# Nanobody design against YceD

The target is large ribosomal RNA subunit accumulation protein YceD, from Betaproteobacteria.

Target sequence: MSQEGSTPVVIADPIRFARDARVLRGQVAVGRLGRLADQLFDASGSVAWELTGQAGEDRKPRLLLAANGTLRLRCQRCLGGLDWPLALSSRLLLVPVGQEIPEEELEDDEQDAIEAAADMDVVALLEDEILLALPIAPRHDECDVPRPEGGDSKKSPFAVLAGLKAGAGPR

Starting nanobody, numbered sequentially along the chain: DVQLVESGGGLVQPGGSLRLSCAASESISSSPFIAWYRQGPGEQRELVAVIMSTGTKNYADSVKGRFTISRDNAKNMVYLLMSNLRPEDTAVYYCNRDNGYPWGQGTQVTVSS

In silico complex, binder last:
């Protein structure tokens, strides 16, 4: 129990987990989320997560995944580190292996369907859901665009407005 | 959709305390989590504290030990008790739920002598 946030979590039977309304929680270092690496400025920090089983009124087995933390994304304007607050939840319909997803579930925008394979890796599921939640072009609210060299620099004497010229481009 | 309204901000001296309130328009018992965020002048919005539906709490390092998040599902309220406030805690504070619901107006906290 002393390392609950760092221990890999595998759910042997996701459908039973859902029907029993079980809850698991943990914390994972961002560096252990290897599939995020290409999206990050660095791997600092951790993500707190909670997985809740649900059967709902319709008796369909579901998982509710909630995750929060801070990710260091690469800003697309300045290319520096951007602290981005992760705050997601995903409602996941469990479909038995080998069964088709009903047409009604394919049209439901409020949930996704996933295959209920044995020995479900919770960290891998977390990676999938985080990747889907990331902003496409993350940017600081205020930062400078790297300025190309050259052009007319006569505005240099008015450097008092330099911060206001962020993203002004050449000349 | 659940509407969240922040209140309880104000002017306080360093070392003082405030309790912020987040009032929900509907039951929050089924929400996966509610969180407090803050945004100081010229800064990015940052996550401050989280309370999960199971009662689990998480805090940013900068406030750990000084702030306490709690929830009262019967009243549809989430609170942030802020103690030993510092000038660096000056910010607009927001509460929000998972998946980035539209931000409310927030409540201003100003820590100044």
């Amino acid at each position: 129990m002393s390392q609950e946030g760092s221990t890999p979590v595998v759910i042997a039977d996701p459908i039973r987990f859902a029907r029993d309304a079980r809850v698991l929680r943990g914390q994972v270092a961002v560096g252990r989320l290897g599939r995020l690496a290409d999206q990050l400025f660095d791997a600092s920090g951790s993500v707190a997560w909670e997985l809740t089983g649900q059967a709902g009124e319709d008796r369909k087995p579901r998982l509710l995944l909630a995750a929060n933390g801070t990710l260091r994304l690469r800003c697309q304007r300045c290319l520096g580190g951007l602290d981005w607050p992760l705050a997601l939840s995903s409602r996941l319909l469990l479909v038995p292996v080998g069964q088709e997803i009903p047409e009604e579930e394919l049209e439901d925008d409020e949930q996704d369907a996933i295959e209920a394979a044995a020995d479900m890796d919770v960290v891998a599921l977390l990676e999938d859901e985080i990747l889907l939640a990331l902003p496409i072009a993350p940017r600081h609210d205020e930062c400078d665009v790297p300025r190309p060299e050259g052009g007319d620099s006569k505005k240099s004497p008015f450097a008092v407005l330099a911060g206001l010229k962020a993203g002004a481009g050449p000349r | 959709d659940v509407q969240l309204v922040e209140s309880g901000g104000g002017l306080v001296q360093p070392g003082g305390s405030l309790r912020l309130s987040c009032a929900a328009s509907e039951s929050i018992s089924s929400s996966p989590f509610i969180a407090w965020y803050r945004q100081g002048p010229g800064e990015q919005r940052e996550l401050v504290a989280v309370i999960m539906s199971t009662g689990t709490k998480n805090y940013a390092d900068s406030v750990k030990g000084r702030f306490t998040i709690s929830r009262d599902n019967a009243k549809n309220m989430v609170y942030l008790l802020m103690s030993n406030l510092r000038p660096e805690d000056t910010a607009v504070y927001y509460c929000n739920r998972d998946n980035g619901y539209p931000w409310g107006q927030g409540t201003q906290v100003t820590v100044s002598s």

All structures and binding effects here are predicted by computation, not measured in a laboratory.

## 1. M52F, S53L, G100N

In the binder's CDR2, Met52 packs against target Trp49 and Glu50, while Ser53 grazes Glu50. Gly100 in CDR3 has no stable contact. The candidate ranks higher and becomes the parent sequence. Phe52 adds target Ala48 and Ala66, Leu53 hydrogen-bonds to Glu50 through its backbone, and Asn100 remains unengaged. Fuller coverage of these strands may help, though no change is tested alone.

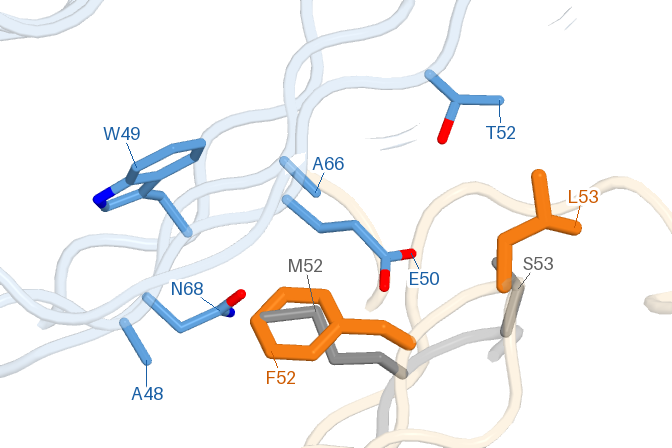
M52F and S53L near target Ala48, Trp49, Glu50 and Ala66, with old side chains gray, new ones orange and target residues blue. Only one of the repeated predictions is pictured each time, with dashes for its possible hydrogen bonds; a bond that most other predictions lack is treated as absent in the text.

## 2. T56D, D98T, N99W

Binder Thr56 hydrogen-bonds to target Arg25, and Asp98 rests on target Ser89. Asn99 packs against target Trp84 and Ala87 and bonds to the Pro85 and Ala87 backbone. The calculation strongly disfavors this candidate. No reliable binding mode emerges, so the cause is hard to assign.

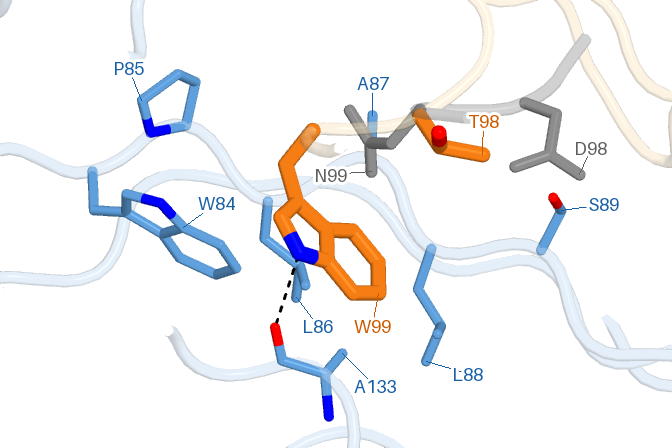
N99W and D98T beside target Trp84 through Ser89.

## 3. N99W

This change isolates binder Asn99, with its bonds to the backbone of target Pro85 and Ala87. The candidate ranks far lower. Trp99 keeps the backbone-to-backbone bond with Ala87 and reaches target Ala133, but loses the other hydrogen bonds. A small amide probably suits this exposed strand edge better than a bulky ring.

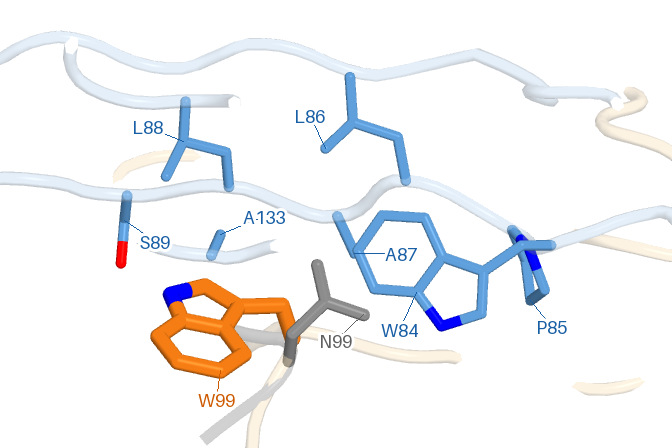
N99W near target Pro85, Ala87 and Ala133.

## 4. V50L

Val50 in the binder's CDR2 lies against target Asn68. The leucine candidate is heavily disfavored, and the calculation cannot place it with confidence. Leucine is longer and lacks valine's branch next to the backbone, so it may fit poorly here.

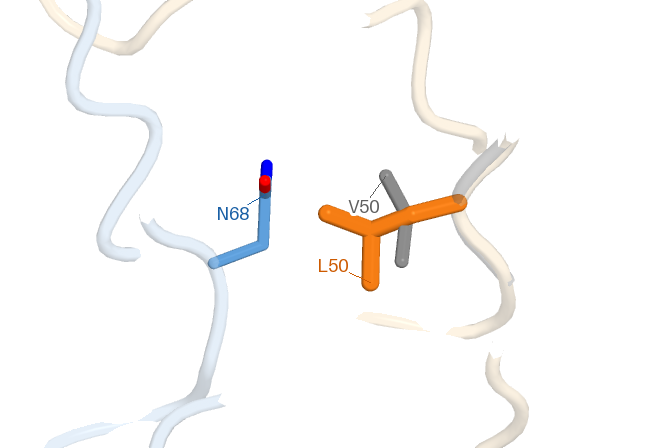
V50L overlaid on the parent's pose, beside target Asn68.

## 5. V50I, F52Y, N58I

Binder Val50 touches target Asn68, Phe52 covers target Ala48, Trp49, Glu50 and Ala66, and Asn58 bonds to target Gln27 and contacts Ala48. The candidate ranks lower. Ile50 still meets Asn68, and Tyr52 bonds to it but leaves Ala48 and Trp49. Ile58 cannot make the Gln27 bond, and binder Tyr37 loses its bonds to target Asn68 and Leu86. These losses may outweigh the new bond.

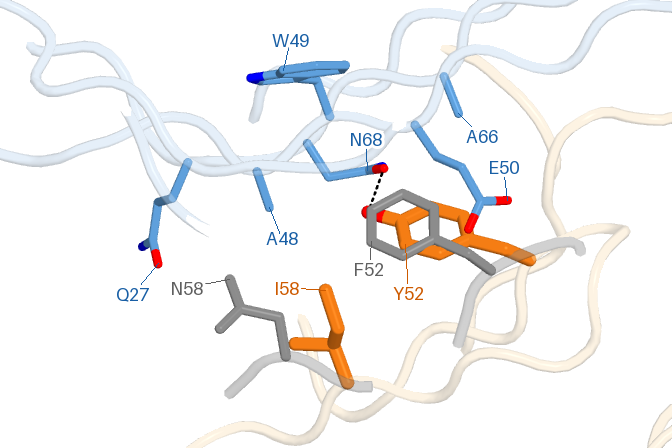
F52Y and N58I near target Gln27, Ala48, Glu50 and Asn68.

## 6. F33I, T54D, N58Y

Phe33 in the binder's CDR1 spans target Ala66, Asn68 and Ala87 through Ser89. Binder Thr54 bonds to target Arg25 and Glu50, and Asn58 to target Gln27. This candidate ranks much lower and has no dependable pose. Repulsion between Asp54 and Glu50 is one possible cause among the three changes.

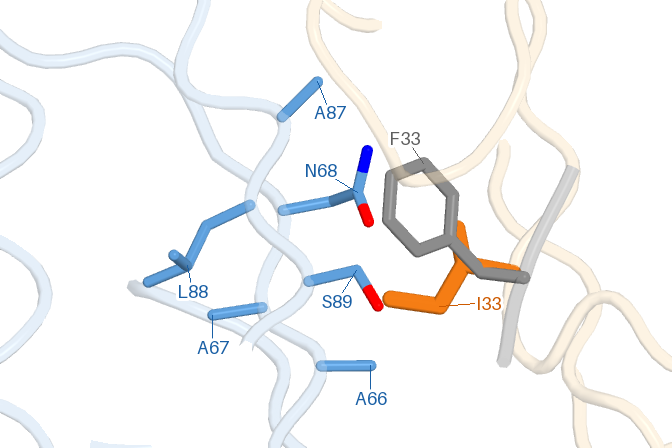
F33I near target Ala66, Asn68, Ala87 and Ser89.

## 7. P32L

Binder Pro32 in CDR1 only brushes target Ala66 and Ser89. The calculation favors the change, which enters the parent sequence. Leu32 packs against target Leu64, Ser89 and Arg91. Its longer nonpolar side chain probably fills space that proline leaves open, offsetting binder Tyr37's lost bonds to target Asn68 and Leu86.

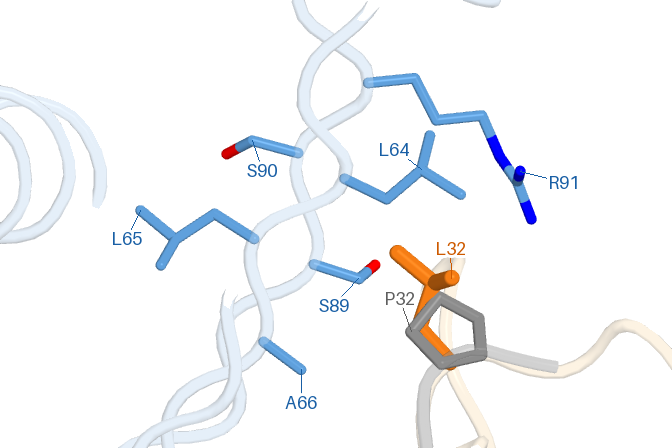
P32L beside target Leu64, Ser89 and Arg91.

## 8. S29L, T54S, T56P

Binder Ser29 makes no lasting contact. Thr54 and Thr56 both bond to target Arg25 and Glu50, and Thr54 also packs against target Val23. The candidate is disfavored by the calculation. Leu29 finds no partner, Ser54 keeps bonds to both charged residues but loses the packing, and Pro56 merely rests on Arg25. Binder Leu53 also loses its Glu50 bond. A thinner polar network is a plausible cause.

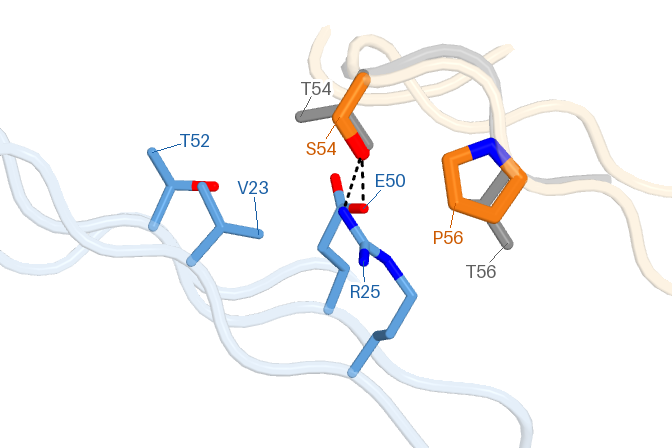
T54S and T56P near target Val23, Arg25 and Glu50.

## 9. L32Y, L53A, N99E

Binder Leu32 sits on target Leu64, Ser89 and Arg91, and the Leu53 backbone bonds to target Glu50. Asn99 has no steady partner in this parent's model. The candidate ranks far lower, with no trustworthy pose. Tyrosine may be too bulky at 32, but contacts cannot settle this.

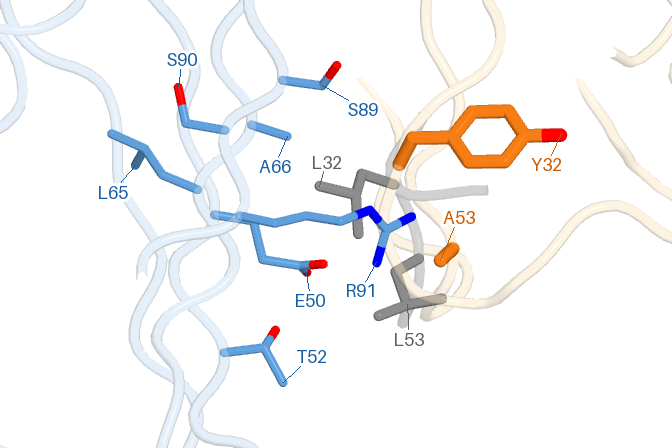
L32Y and L53A overlaid on the parent's pose, near target Glu50, Ser89 and Arg91.

## 10. F33L, F52I, L53E

Binder Phe33 touches target Asn68, Ala87 and Ser89. Phe52 covers target Ala48 through Glu50 plus Ala66, and Leu53 makes its backbone bond to Glu50. Ranking higher, this candidate becomes the parent sequence. Leu33 keeps only Ala87, Ile52 keeps Glu50 and Ala66, and Glu53 skims target Gln54, Leu64 and Arg91.

Elsewhere, the binder's Ser30 backbone bonds to Arg91, Leu32 adds target Ser90, and Gln44 regains a bond to target Asp141. The smaller side chains may let the binder settle more closely, though the credit is shared.

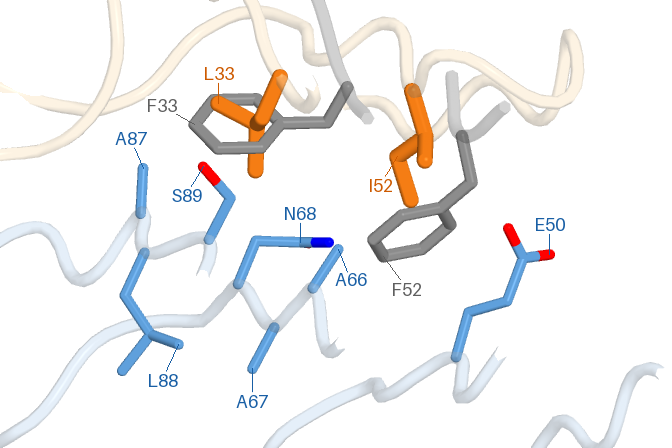
F33L and F52I near target Glu50, Ala66 and Ala87.

## 11. L32F, T54S, T56R

Binder Leu32 covers target Leu64 and Ser89 through Arg91. Thr54 and Thr56 bond to target Glu50, and Thr56 also to Arg25. The candidate is strongly disfavored and docks differently. Phe32 meets target Arg35, Ser54 bonds to target Asp128, and Arg56 forms salt bridges with target Asp112 and Glu129. These contacts apparently cannot replace the original fit.

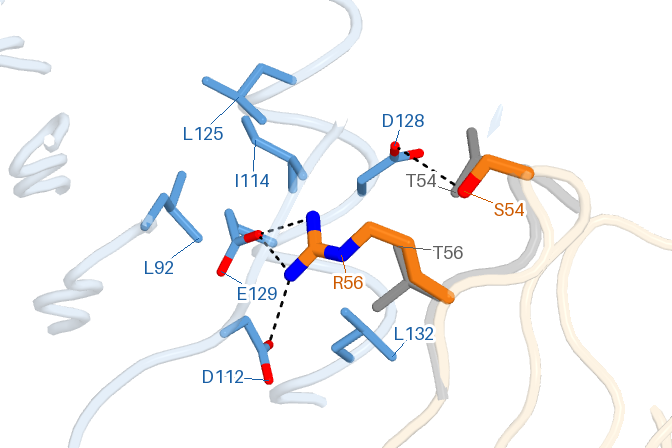
T56R and T54S near target Asp112, Asp128 and Glu129, with the parent overlaid on the candidate's pose.

## 12. L32Q, T56Q, N100W

Binder Leu32 occupies the target's Leu64 patch, Thr56 bonds to target Arg25 and Glu50, and Asn100 grazes target Ala133. The candidate ranks much lower and yields no confident complex. Polar glutamine may be a poor partner for Leu64, although the other changes could matter as much.

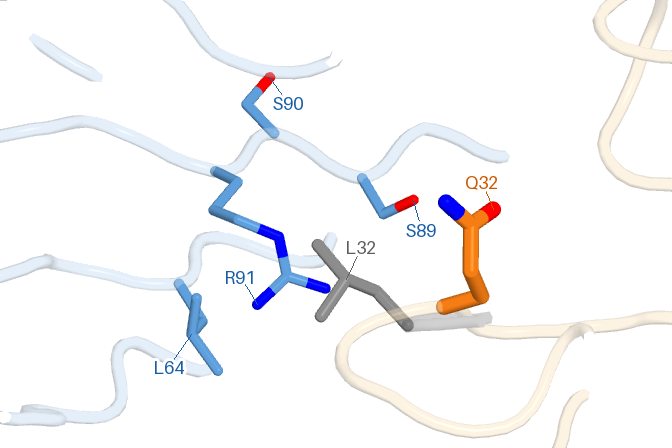
L32Q overlaid on the parent's pose, near target Leu64 and Ser89 through Arg91.

## 13. V50A

Binder Val50 packs against target Asn68. The calculation heavily disfavors alanine here. Ala50 hardly reaches Asn68, and binder Thr54 loses contact with target Thr52. With both a smaller and a larger residue faring badly, this site seems to need a close match in shape.

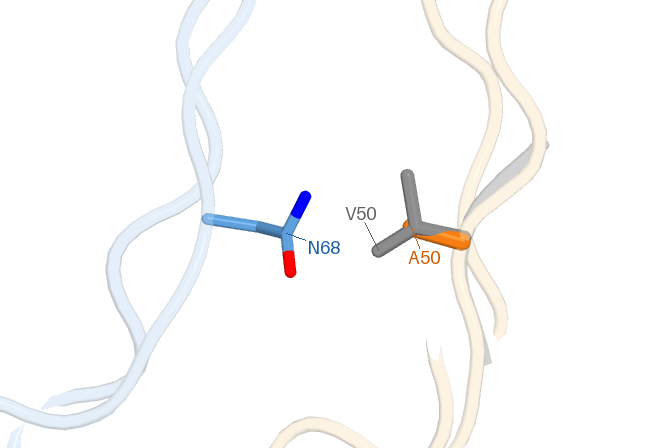
V50A beside target Asn68.

## 14. L32P, L33F, D98N

Binder Leu32 covers target Leu64 and Ser89 through Arg91, Leu33 touches target Ala87, and Asp98 bonds to Ser89 and packs on target Leu88. This candidate ranks far lower. Pro32 loses Ser90 and Arg91, while Phe33 adds Leu88 and Ser89. Asn98 loses the Ser89 bond, and binder Asn99 lets go of Ala87. CDR3's weakened hold on this strand may explain the drop.

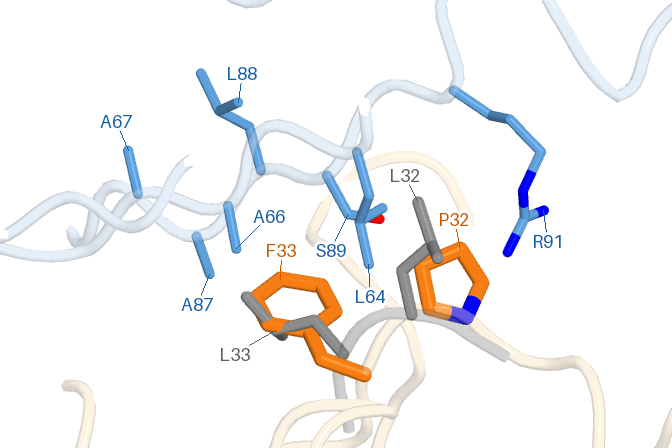
L33F and L32P near target Leu64, Ala87, Ser89 and Arg91.

## 15. T54S, T56N, N99F

Binder Thr54 and Thr56 bond to target Glu50, Thr56 also to Arg25, and Asn99 to the target's Pro85 and Ala87 backbone. The candidate is strongly disfavored. Ser54 keeps a backbone bond to Glu50, Asn56 shifts to target Ala48, and Phe99 moves to target Leu64 and Ser89 through Arg91. Binder Gln39 loses its bond to target Asp141. The binder appears to slide away from its anchors.

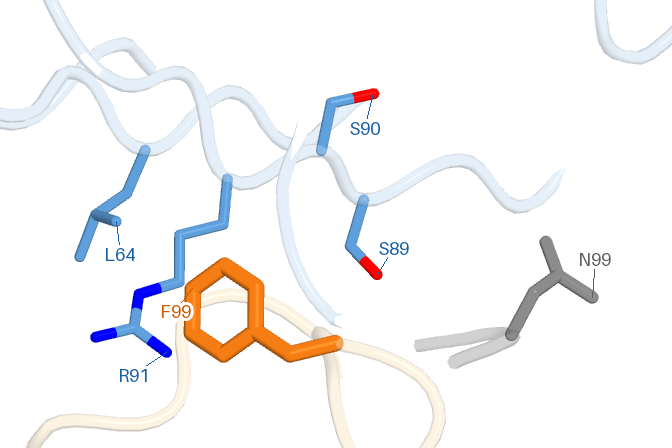
N99F near target Leu64 and Ser89 through Arg91, with the parent overlaid on the candidate's pose.

## What the predictions favor

Candidate 10 is the best overall, ranking far above the start with a confidently predicted interface. It carries P32L, F33L, M52I, S53E and G100N.

Final sequence: DVQLVESGGGLVQPGGSLRLSCAASESISSSLLIAWYRQGPGEQRELVAVIIETGTKNYADSVKGRFTISRDNAKNMVYLLMSNLRPEDTAVYYCNRDNNYPWGQGTQVTVSS

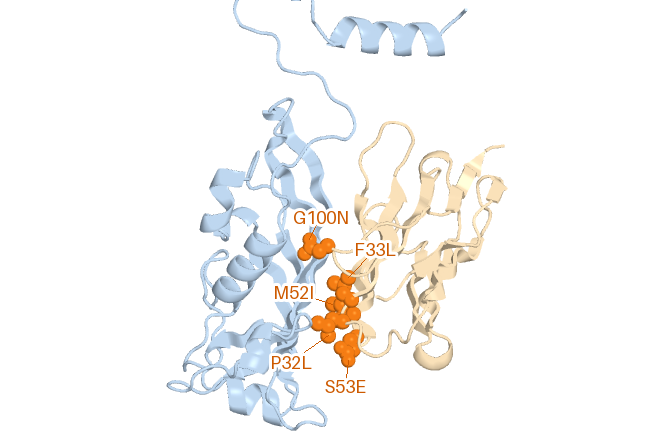
The final complex, with the target pale blue, the binder pale orange and side chains that differ from the start as orange spheres.

The predictions favor compact nonpolar side chains on the target's strands: binder Leu32 against Leu64 and Ser89 through Arg91, Leu33 on Ala87, Val50 on Asn68, and Ile52 on Glu50 and Ala66. Small polar residues supply the hydrogen bonds, with binder Thr54 and Thr56 at target Glu50 and Arg25, Asp98 at Ser89, and Asn99 along the Pro85 to Ala87 backbone. In the framework, Tyr37 packs on target Pro85, while Gln39 and Gln44 hold the target's Asp141 loop.

Single changes give the clearest guidance: prefer leucine to proline at 32, keep valine at 50, and avoid tryptophan at 99. Aromatics at 32 and replacements for either threonine are also disfavored, though tested only alongside other changes.